Minibinder variants against a bacterial cation transporter

Target sequence, which may be one domain of the transporter: MMNQYTHEEVVDVFLDHIRYLAIVHHVTGRIRVKAGWDAVKTLAKTGTSEIERVIGMIPGIHDYRVNKKALSVVIEYDPAVLPFSLWEDVGRLKDYPLHRDEVRERLLAILQGDKGGE

Starting binder, 92 residues: GKIRYLIQLILYAEPFIDSNGNKFVLYQYYVGIKPVSADEYPYWFTAESVQEIDEDYEDYEDYEETEVLEMDDEELAALLKFFESIFNEDNQ

Co-folded model of the target and the binder:
């Protein structure tokens, strides 16, 4: 079965969904984000299964809780793997889209390095 | 072919503490969708939930958002199905 995501696909799907999200509250190890209406329109057409699967493939994410009625997600993460500043940079992508390539490379490095010698 | 729709999302969050000192939030959710030109909302979704809150994390503010979206009939139908699924998920 050829349904497995590559590391690039994981990062791209993640960034394509989360760049439309706004940080509502962020402390080290826990971030709450809220969907903008562009993301809602996409989710209404495509569903949430792809983003849910991709989140499970990102090292350092311990848990997530979706509040669909409030259009929000709380993510609990390991700051030693996914630094606080990385999440802040991801949250800025809606305002600074030219930073996407830099953030993408950081996430790819985390996914590839976490596998230990690939 | 797209029509402009007004979307209103309202979240009320009401914190409370039970007799054992456990902290909770009662959430009340409202989503309304109407053509911008209409006087009333033909599509309206409501729900309630109670969630226990972590003492290290407090995220229980009231929230209200109003937005205008341009949608054709297919996009509207998908959005309505999306909210119908979400708001009926807990209350069969």
């Amino acid at each position: 079965m050829m349904n497995q995501y590559t590391h690039e696909e994981v990062v791209d799907v993640f960034l394509d969904h989360i760049r439309y999200l706004a940080i509502v509250h962020h402390v080290t190890g826990r971030i709450r984000v809220k969907a903008g209406w562009d993301a809602v329109k996409t989710l209404a057409k495509t569903g949430t299964s792809e983003i849910e699967r991709v989140i499970g493939m990102i090292p350092g994410i311990h848990d997530y809780r979706v509040n669909k009625k409030a259009l929000s997600v709380v993510i609990e993460y390991d700051p030693a793997v996914l630094p606080f500043s990385l999440w802040e940079d991801v949250g800025r992508l809606k305002d600074y889209p030219l930073h996407r390539d830099e953030v993408r490379e950081r996430l790819l490095a985390i996914l590839q390095g976490d596998k230990g010698g690939e | 072919g797209k029509i402009r729709y007004l979307i209103q999302l309202i979240l009320y969050a009401e914190p409370f503490i039970d007799s054992n000192g456990n902290k909770f939030v009662l959430y009340q959710y409202y989503v309304g969708i109407k053509p911008v030109s209409a006087d009333e909302y033909p599509y309206w979704f409501t729900a309630e939930s109670v969630q226990e809150i972590d003492e290290d994390y407090e995220d229980y503010e009231d929230y209200e958002e109003t937005e205008v979206l341009e949608m054709d009939d297919e996009e509207l139908a998908a959005l309505l199905k999306f909210f119908e699924s979400i708001f009926n998920e807990d209350n069969q």

The site on the target combined a nonpolar patch, made of W37, V40, A44, A70 and L71, with many basic residues: R30, R32, K34, K41, K45, K68 and K69. Target D38, N67 and S72 added other polar groups. The binder met this surface with its strands, loops and a helix.

Structures and binding outcomes alike were in silico predictions, not measurements. Each candidate was made from the best design so far, called the template, and compared with it. All changes were to the binder.

The candidate bearing Y29E and E67P was predicted to bind about as well as the template. On strand 2, Y29 had hydrogen-bonded to target N67 and rested against N67 and K69, whereas glutamate kept only the K69 contact. On strand 4, proline lay against target W37 as E67 had. A negative charge near the lysine may have offset the lost contacts, but neither change was tested alone.

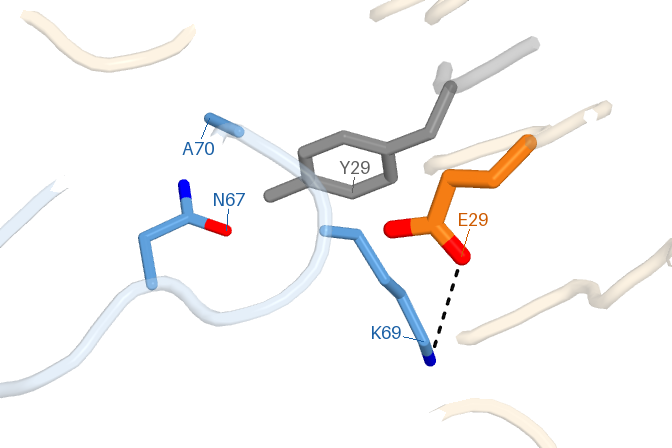
Y29E beside target N67, K69 and A70, with the old side chain in gray, the new one in orange and target residues in blue. Throughout, dashed lines are the polar contacts of just the one model drawn; the description keeps to bonds found in a majority of the models.

For I7W with E75W, the computed outcome against the template was a wash. The tryptophan on strand 1 kept isoleucine's contact with target W37 and also reached L71. The one in the helix traded a salt bridge to target K45 for packing against K41. Binder L9 and E65 lost touch with W37, so the extra bulk seemed mainly to redistribute contacts.

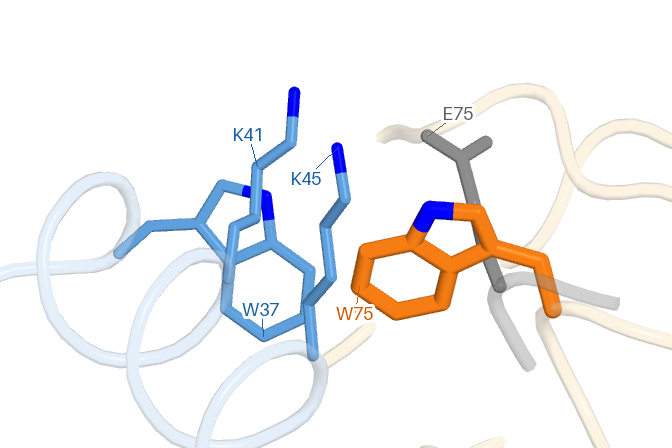
E75W with target W37, K41 and K45.

The modeled complex suggested that W44Y tightened binding, and this candidate became the template. Neither ring at this strand 3 position made lasting contact with the target. Elsewhere, binder E61 gained a salt bridge to target R32 and binder Y63 a hydrogen bond to the backbone of target A70, while binder E75 let go of K45. The smaller ring may have altered how the sheet settled onto the target.

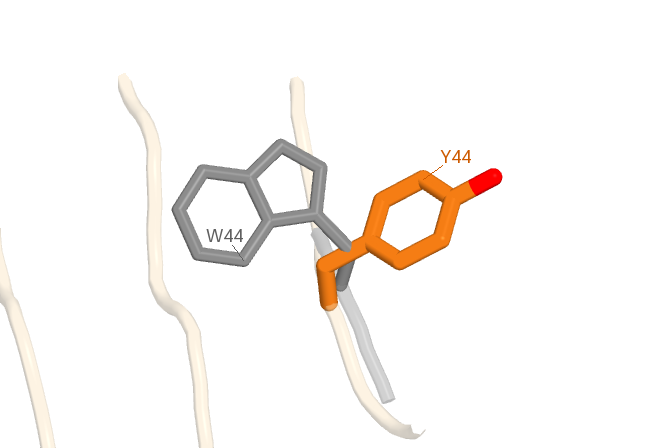
W44Y, with no target residue near enough to be drawn.

The binder carrying I86D was expected to stick less well than the template. In the helix, I86 had nestled against target K68 and K69. Aspartate hydrogen-bonded to their backbones and formed a salt bridge with K69, but no longer packed against it. The salt bridges from binder E89 to target K68 and from binder E61 to target R32 also disappeared. On this template, the losses apparently outweighed the new polar contacts.

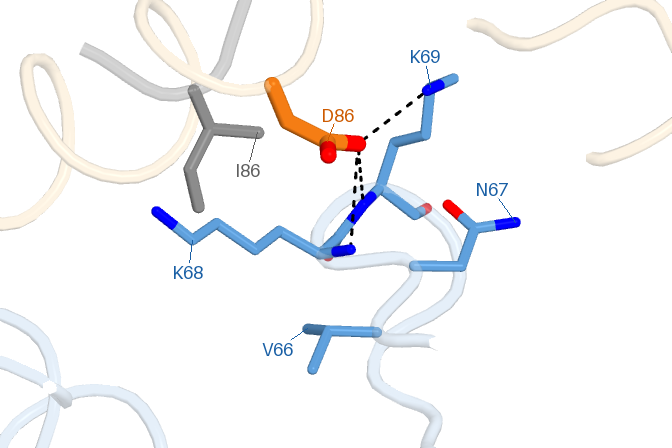
I86D with target V66, N67, K68 and K69.

For K34R with Y57E, the predicted result relative to the template was a large loss. Binder position 34, on strand 2, had no stable hold on the target as either lysine or arginine. In a loop, Y57 had leaned on target R30, while glutamate paired with target R65 instead. Binder I86 also lost its backbone hydrogen bond to target K69. Removing the ring from R30 may have been costly, though the two changes could not be separated.

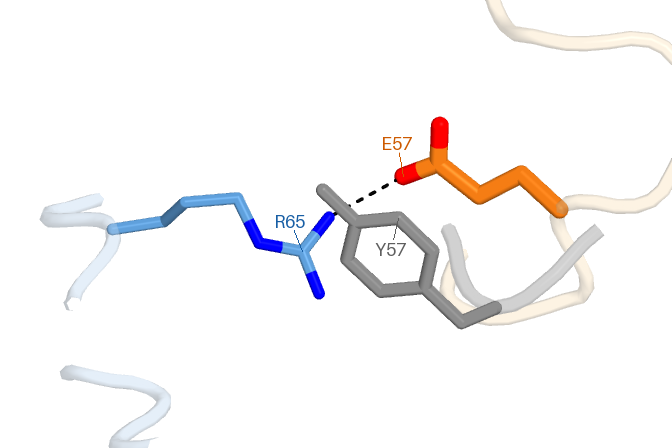
Y57E with target R65, the old binder laid onto the new pose.

Modeling indicated that Y29W with F83L greatly loosened binding versus the template. Tryptophan gave up the tyrosine's hydrogen bond to target N67 and its packing against N67 and A70, staying on K69 and bonding to that residue's backbone. In the helix, leucine touched target W37 as phenylalanine had. The contacts pointed more toward position 29, without establishing it as the cause.

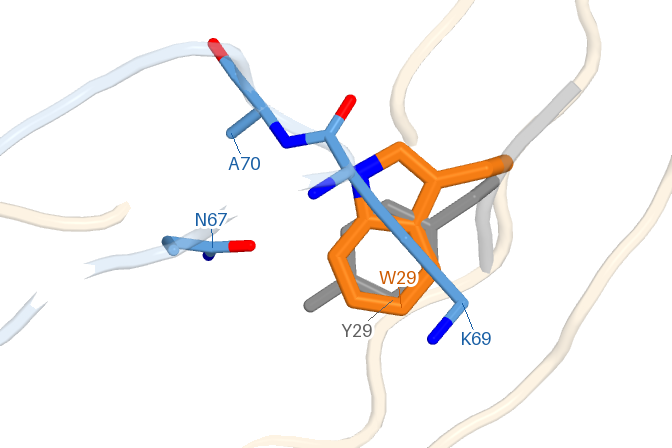
Y29W with target N67, K69 and A70.

The candidate with Y27H was predicted to hold the target less well than the template. Y27, on strand 2, had only grazed target N67, and histidine made no persistent contact. Binder E75 gained a salt bridge to target K41. These small differences did not explain the loss.

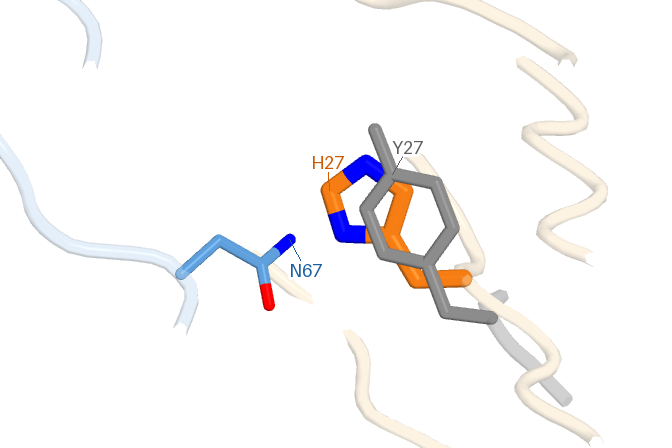
Y27H with target N67.

For L9H, the computed outcome against the template was a gain, and the change was carried forward alongside W44Y. On strand 1, leucine had sat against target W37 and L71. Histidine kept those contacts, extended to A70 and hydrogen-bonded to the backbone of K69. Its ring probably suited this spot because it could cover nonpolar surface while offering a polar nitrogen to the target's main chain.

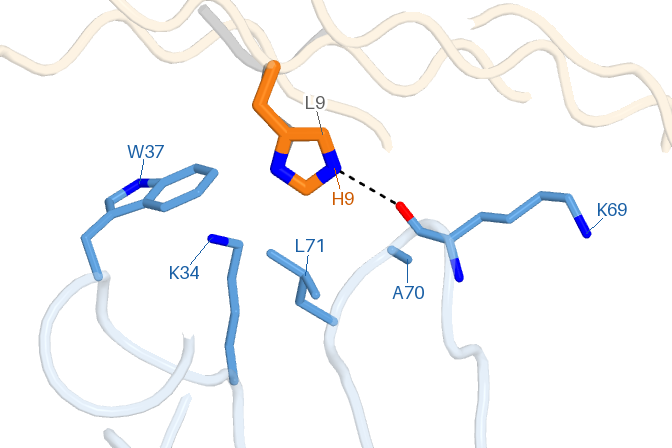
L9H with target K34, W37, K69, A70 and L71.

The modeled complex suggested that E65L weakened binding relative to the template. The glutamate on strand 4 had formed a salt bridge with target K34, which leucine could only lie against. Binder H9 also lost contact with target W37, although binder F82 reached L71. The likely reading was that this lysine was better met by an opposite charge than by a nonpolar side chain.

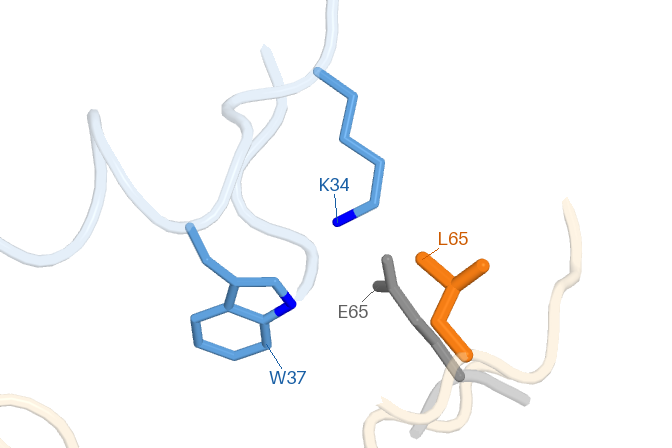
E65L with target K34 and W37.

The binder bearing E67K and D90N was expected to stick about as well as the template. Lysine lay against target W37 just as glutamate had, presumably through the hydrocarbon stretch that both side chains share. Loop position 90 had no consistent target contact on either side of this comparison. Together with the earlier proline, this suggested that charge mattered little at binder position 67.

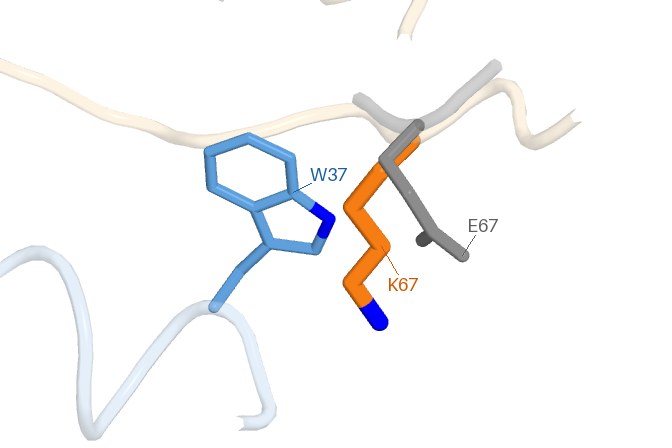
E67K with target W37.

For E70R, the predicted comparison with the template came out even. Glutamate at this strand 4 position had only brushed target K41, and the arginine residue hydrogen-bonded to it through the binder's backbone. Such a bond needs no particular side chain, which may be why the charge reversal was tolerated.

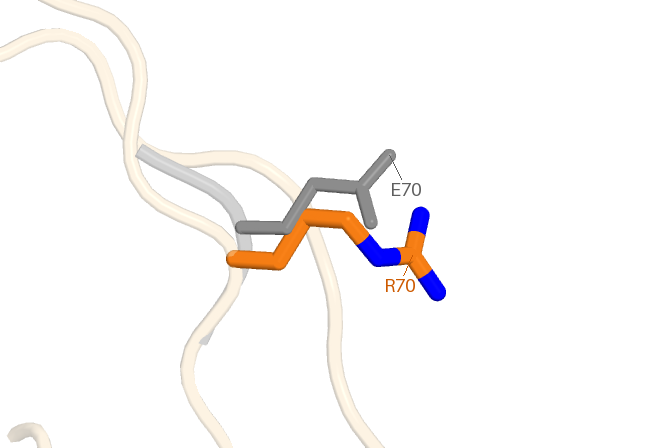
E70R, with no target residue near enough to be drawn.

Modeling suggested that I86D, now made on the template containing H9, left binding essentially unchanged. This time aspartate kept isoleucine's packing against both target K68 and K69, along with the backbone hydrogen bond, and added a salt bridge and further hydrogen bonding to K69. Binder E89 again lost its salt bridge to K68, but binder F82 and S85 took up contact with that lysine. The cost of this change thus seemed to depend on its surroundings. The template kept isoleucine.

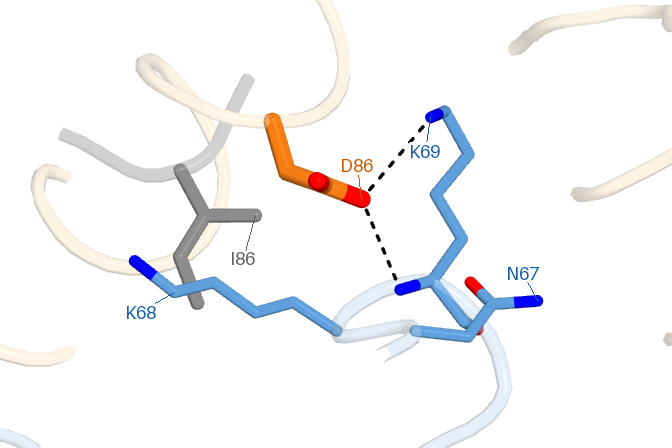
I86D with target N67, K68 and K69.

The candidate carrying L79R was predicted to bind far worse than the template. L79, in the helix, had made only glancing contact with target V40 and A44. The variant could not be placed reliably on the target, so its contacts were unknown. A long, charged side chain facing this nonpolar surface may have fitted poorly or disturbed the binder's own packing.

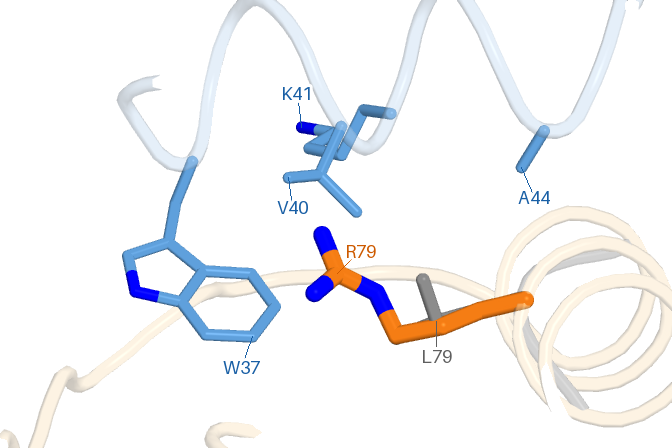
L79R with target W37, V40, K41 and A44, the variant laid onto the template's pose.

For Y29N, the computed outcome against the template was a heavy loss. Tyrosine had spanned target N67, K69 and A70 while hydrogen-bonding to N67, and with asparagine no dependable bound arrangement emerged. Loss of the ring seemed an incomplete explanation, since glutamate had been tolerated here alongside E67P. Asparagine may have lacked both the reach of tyrosine and the compensating charge of glutamate.

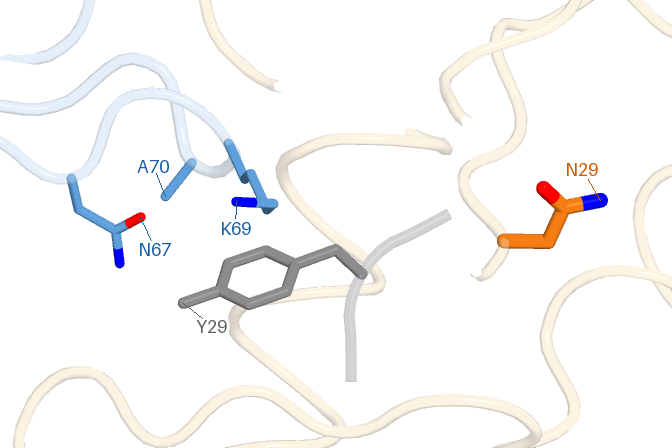
Y29N with target N67, K69 and A70, the variant laid onto the template's pose.

The modeled complex suggested that L11V with F83L strengthened binding, and both changes entered the template. On strand 1, valine settled against target A70, which leucine had only skimmed. In the helix, L83 kept the contact with target W37 but gave up those with V40 and L71. Binder V31 now reached W37, and binder E61 reached target N67 and A70. The smaller side chains may have let the binder seat more closely, though neither could be credited alone. The result also made Y29W the likelier culprit in the earlier pairing with F83L.

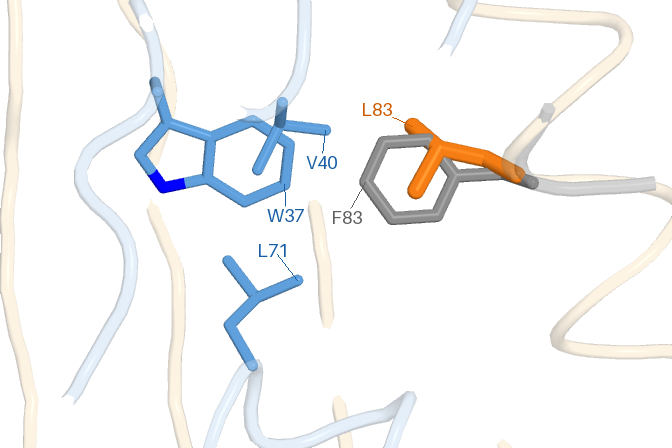
F83L with target W37, V40 and L71.

The binder with Y60W was expected to hold the target about as well as the template. Either ring at this loop position made only marginal contact with target R32, so the larger one appeared to add nothing. Binder D90 lost a salt bridge to target K69 at no evident cost.

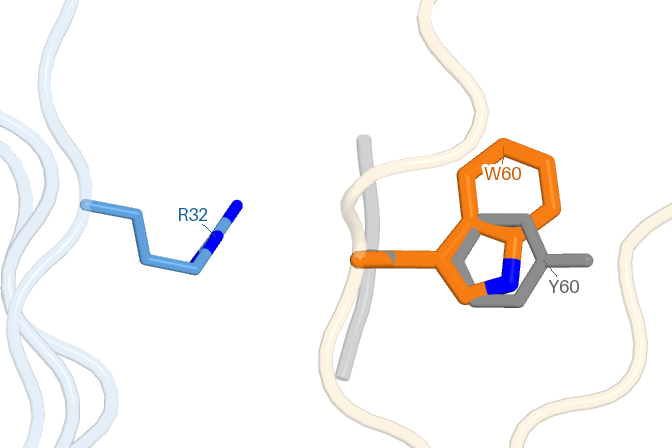
Y60W with target R32.

For L69I, the predicted result against the template was a draw. Leucine on strand 4 had touched target W37, D38 and K41, whereas isoleucine touched only W37. Covering the tryptophan was probably the more useful part of this residue's role.

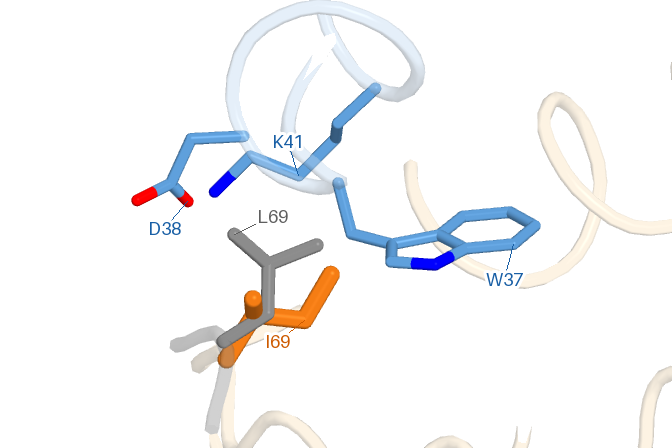
L69I with target W37, D38 and K41.

Modeling indicated that Q8D with H9P loosened binding versus the template. Binder position 8 did not engage the target in either form. Proline stayed against target W37 but lost histidine's contacts with A70 and L71 and its hydrogen bond to the K69 backbone. Proline also lacks the backbone NH used in strand pairing, making it the more plausible cause, although Q8D could have contributed.

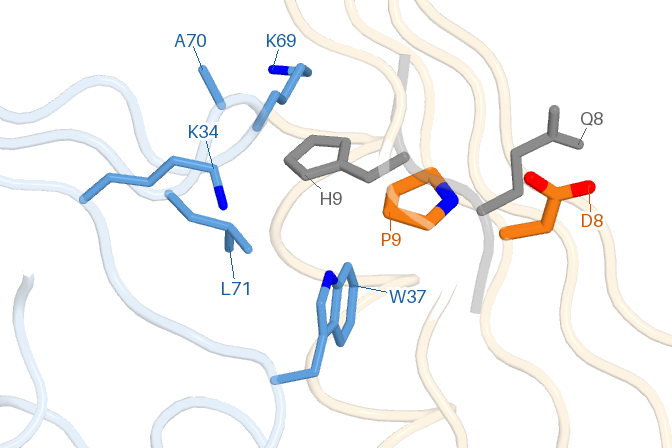
H9P and Q8D with target K34, W37, K69, A70 and L71.

The best design overall carried L9H, L11V, W44Y and F83L. It was predicted to bind far better than the starting binder, and its interface was modeled with confidence.

Final sequence: GKIRYLIQHIVYAEPFIDSNGNKFVLYQYYVGIKPVSADEYPYYFTAESVQEIDEDYEDYEDYEETEVLEMDDEELAALLKFLESIFNEDNQ

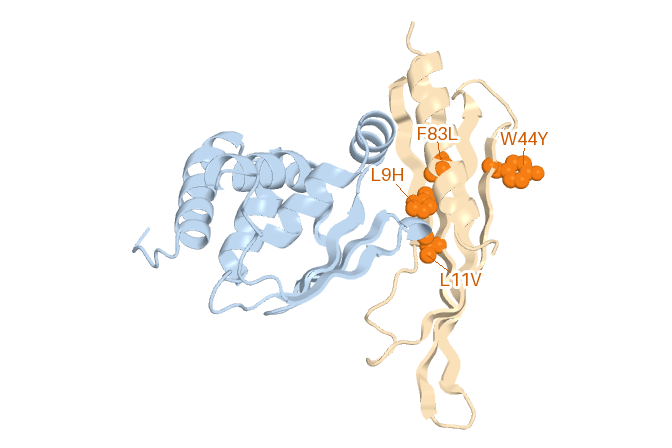
The whole final complex, with the target in pale blue, the binder in pale orange and side chains that differ from the start as orange spheres.

Taken together, the predictions favored a binder that surrounded target W37 with mostly nonpolar side chains, here I7, V31, L69, L79 and L83, while binder F82 covered target V40 and A44. Along target N67 to L71, they favored rings that both packed and hydrogen-bonded, namely histidine at binder position 9 and tyrosine at 29. Valine at 11 and leucine at 83 were favored as a pair, and tyrosine was preferred at 27 and 44 despite little or no direct contact.

Acidic side chains met the target's basic residues. The clearest case was binder E65 with target K34, and the final model also had salt bridges from binder D59, E61, E75, E89 and D90. Extra acid was not automatically useful, as aspartate at 86 at best matched isoleucine. Binder positions 60, 67, 69 and 70 tolerated the changes tried. The predictions argued most strongly against arginine at 79, asparagine at 29, and the pairs Y29W with F83L and K34R with Y57E. They also disfavored leucine in place of the acid at 65, and proline at 9 combined with Q8D.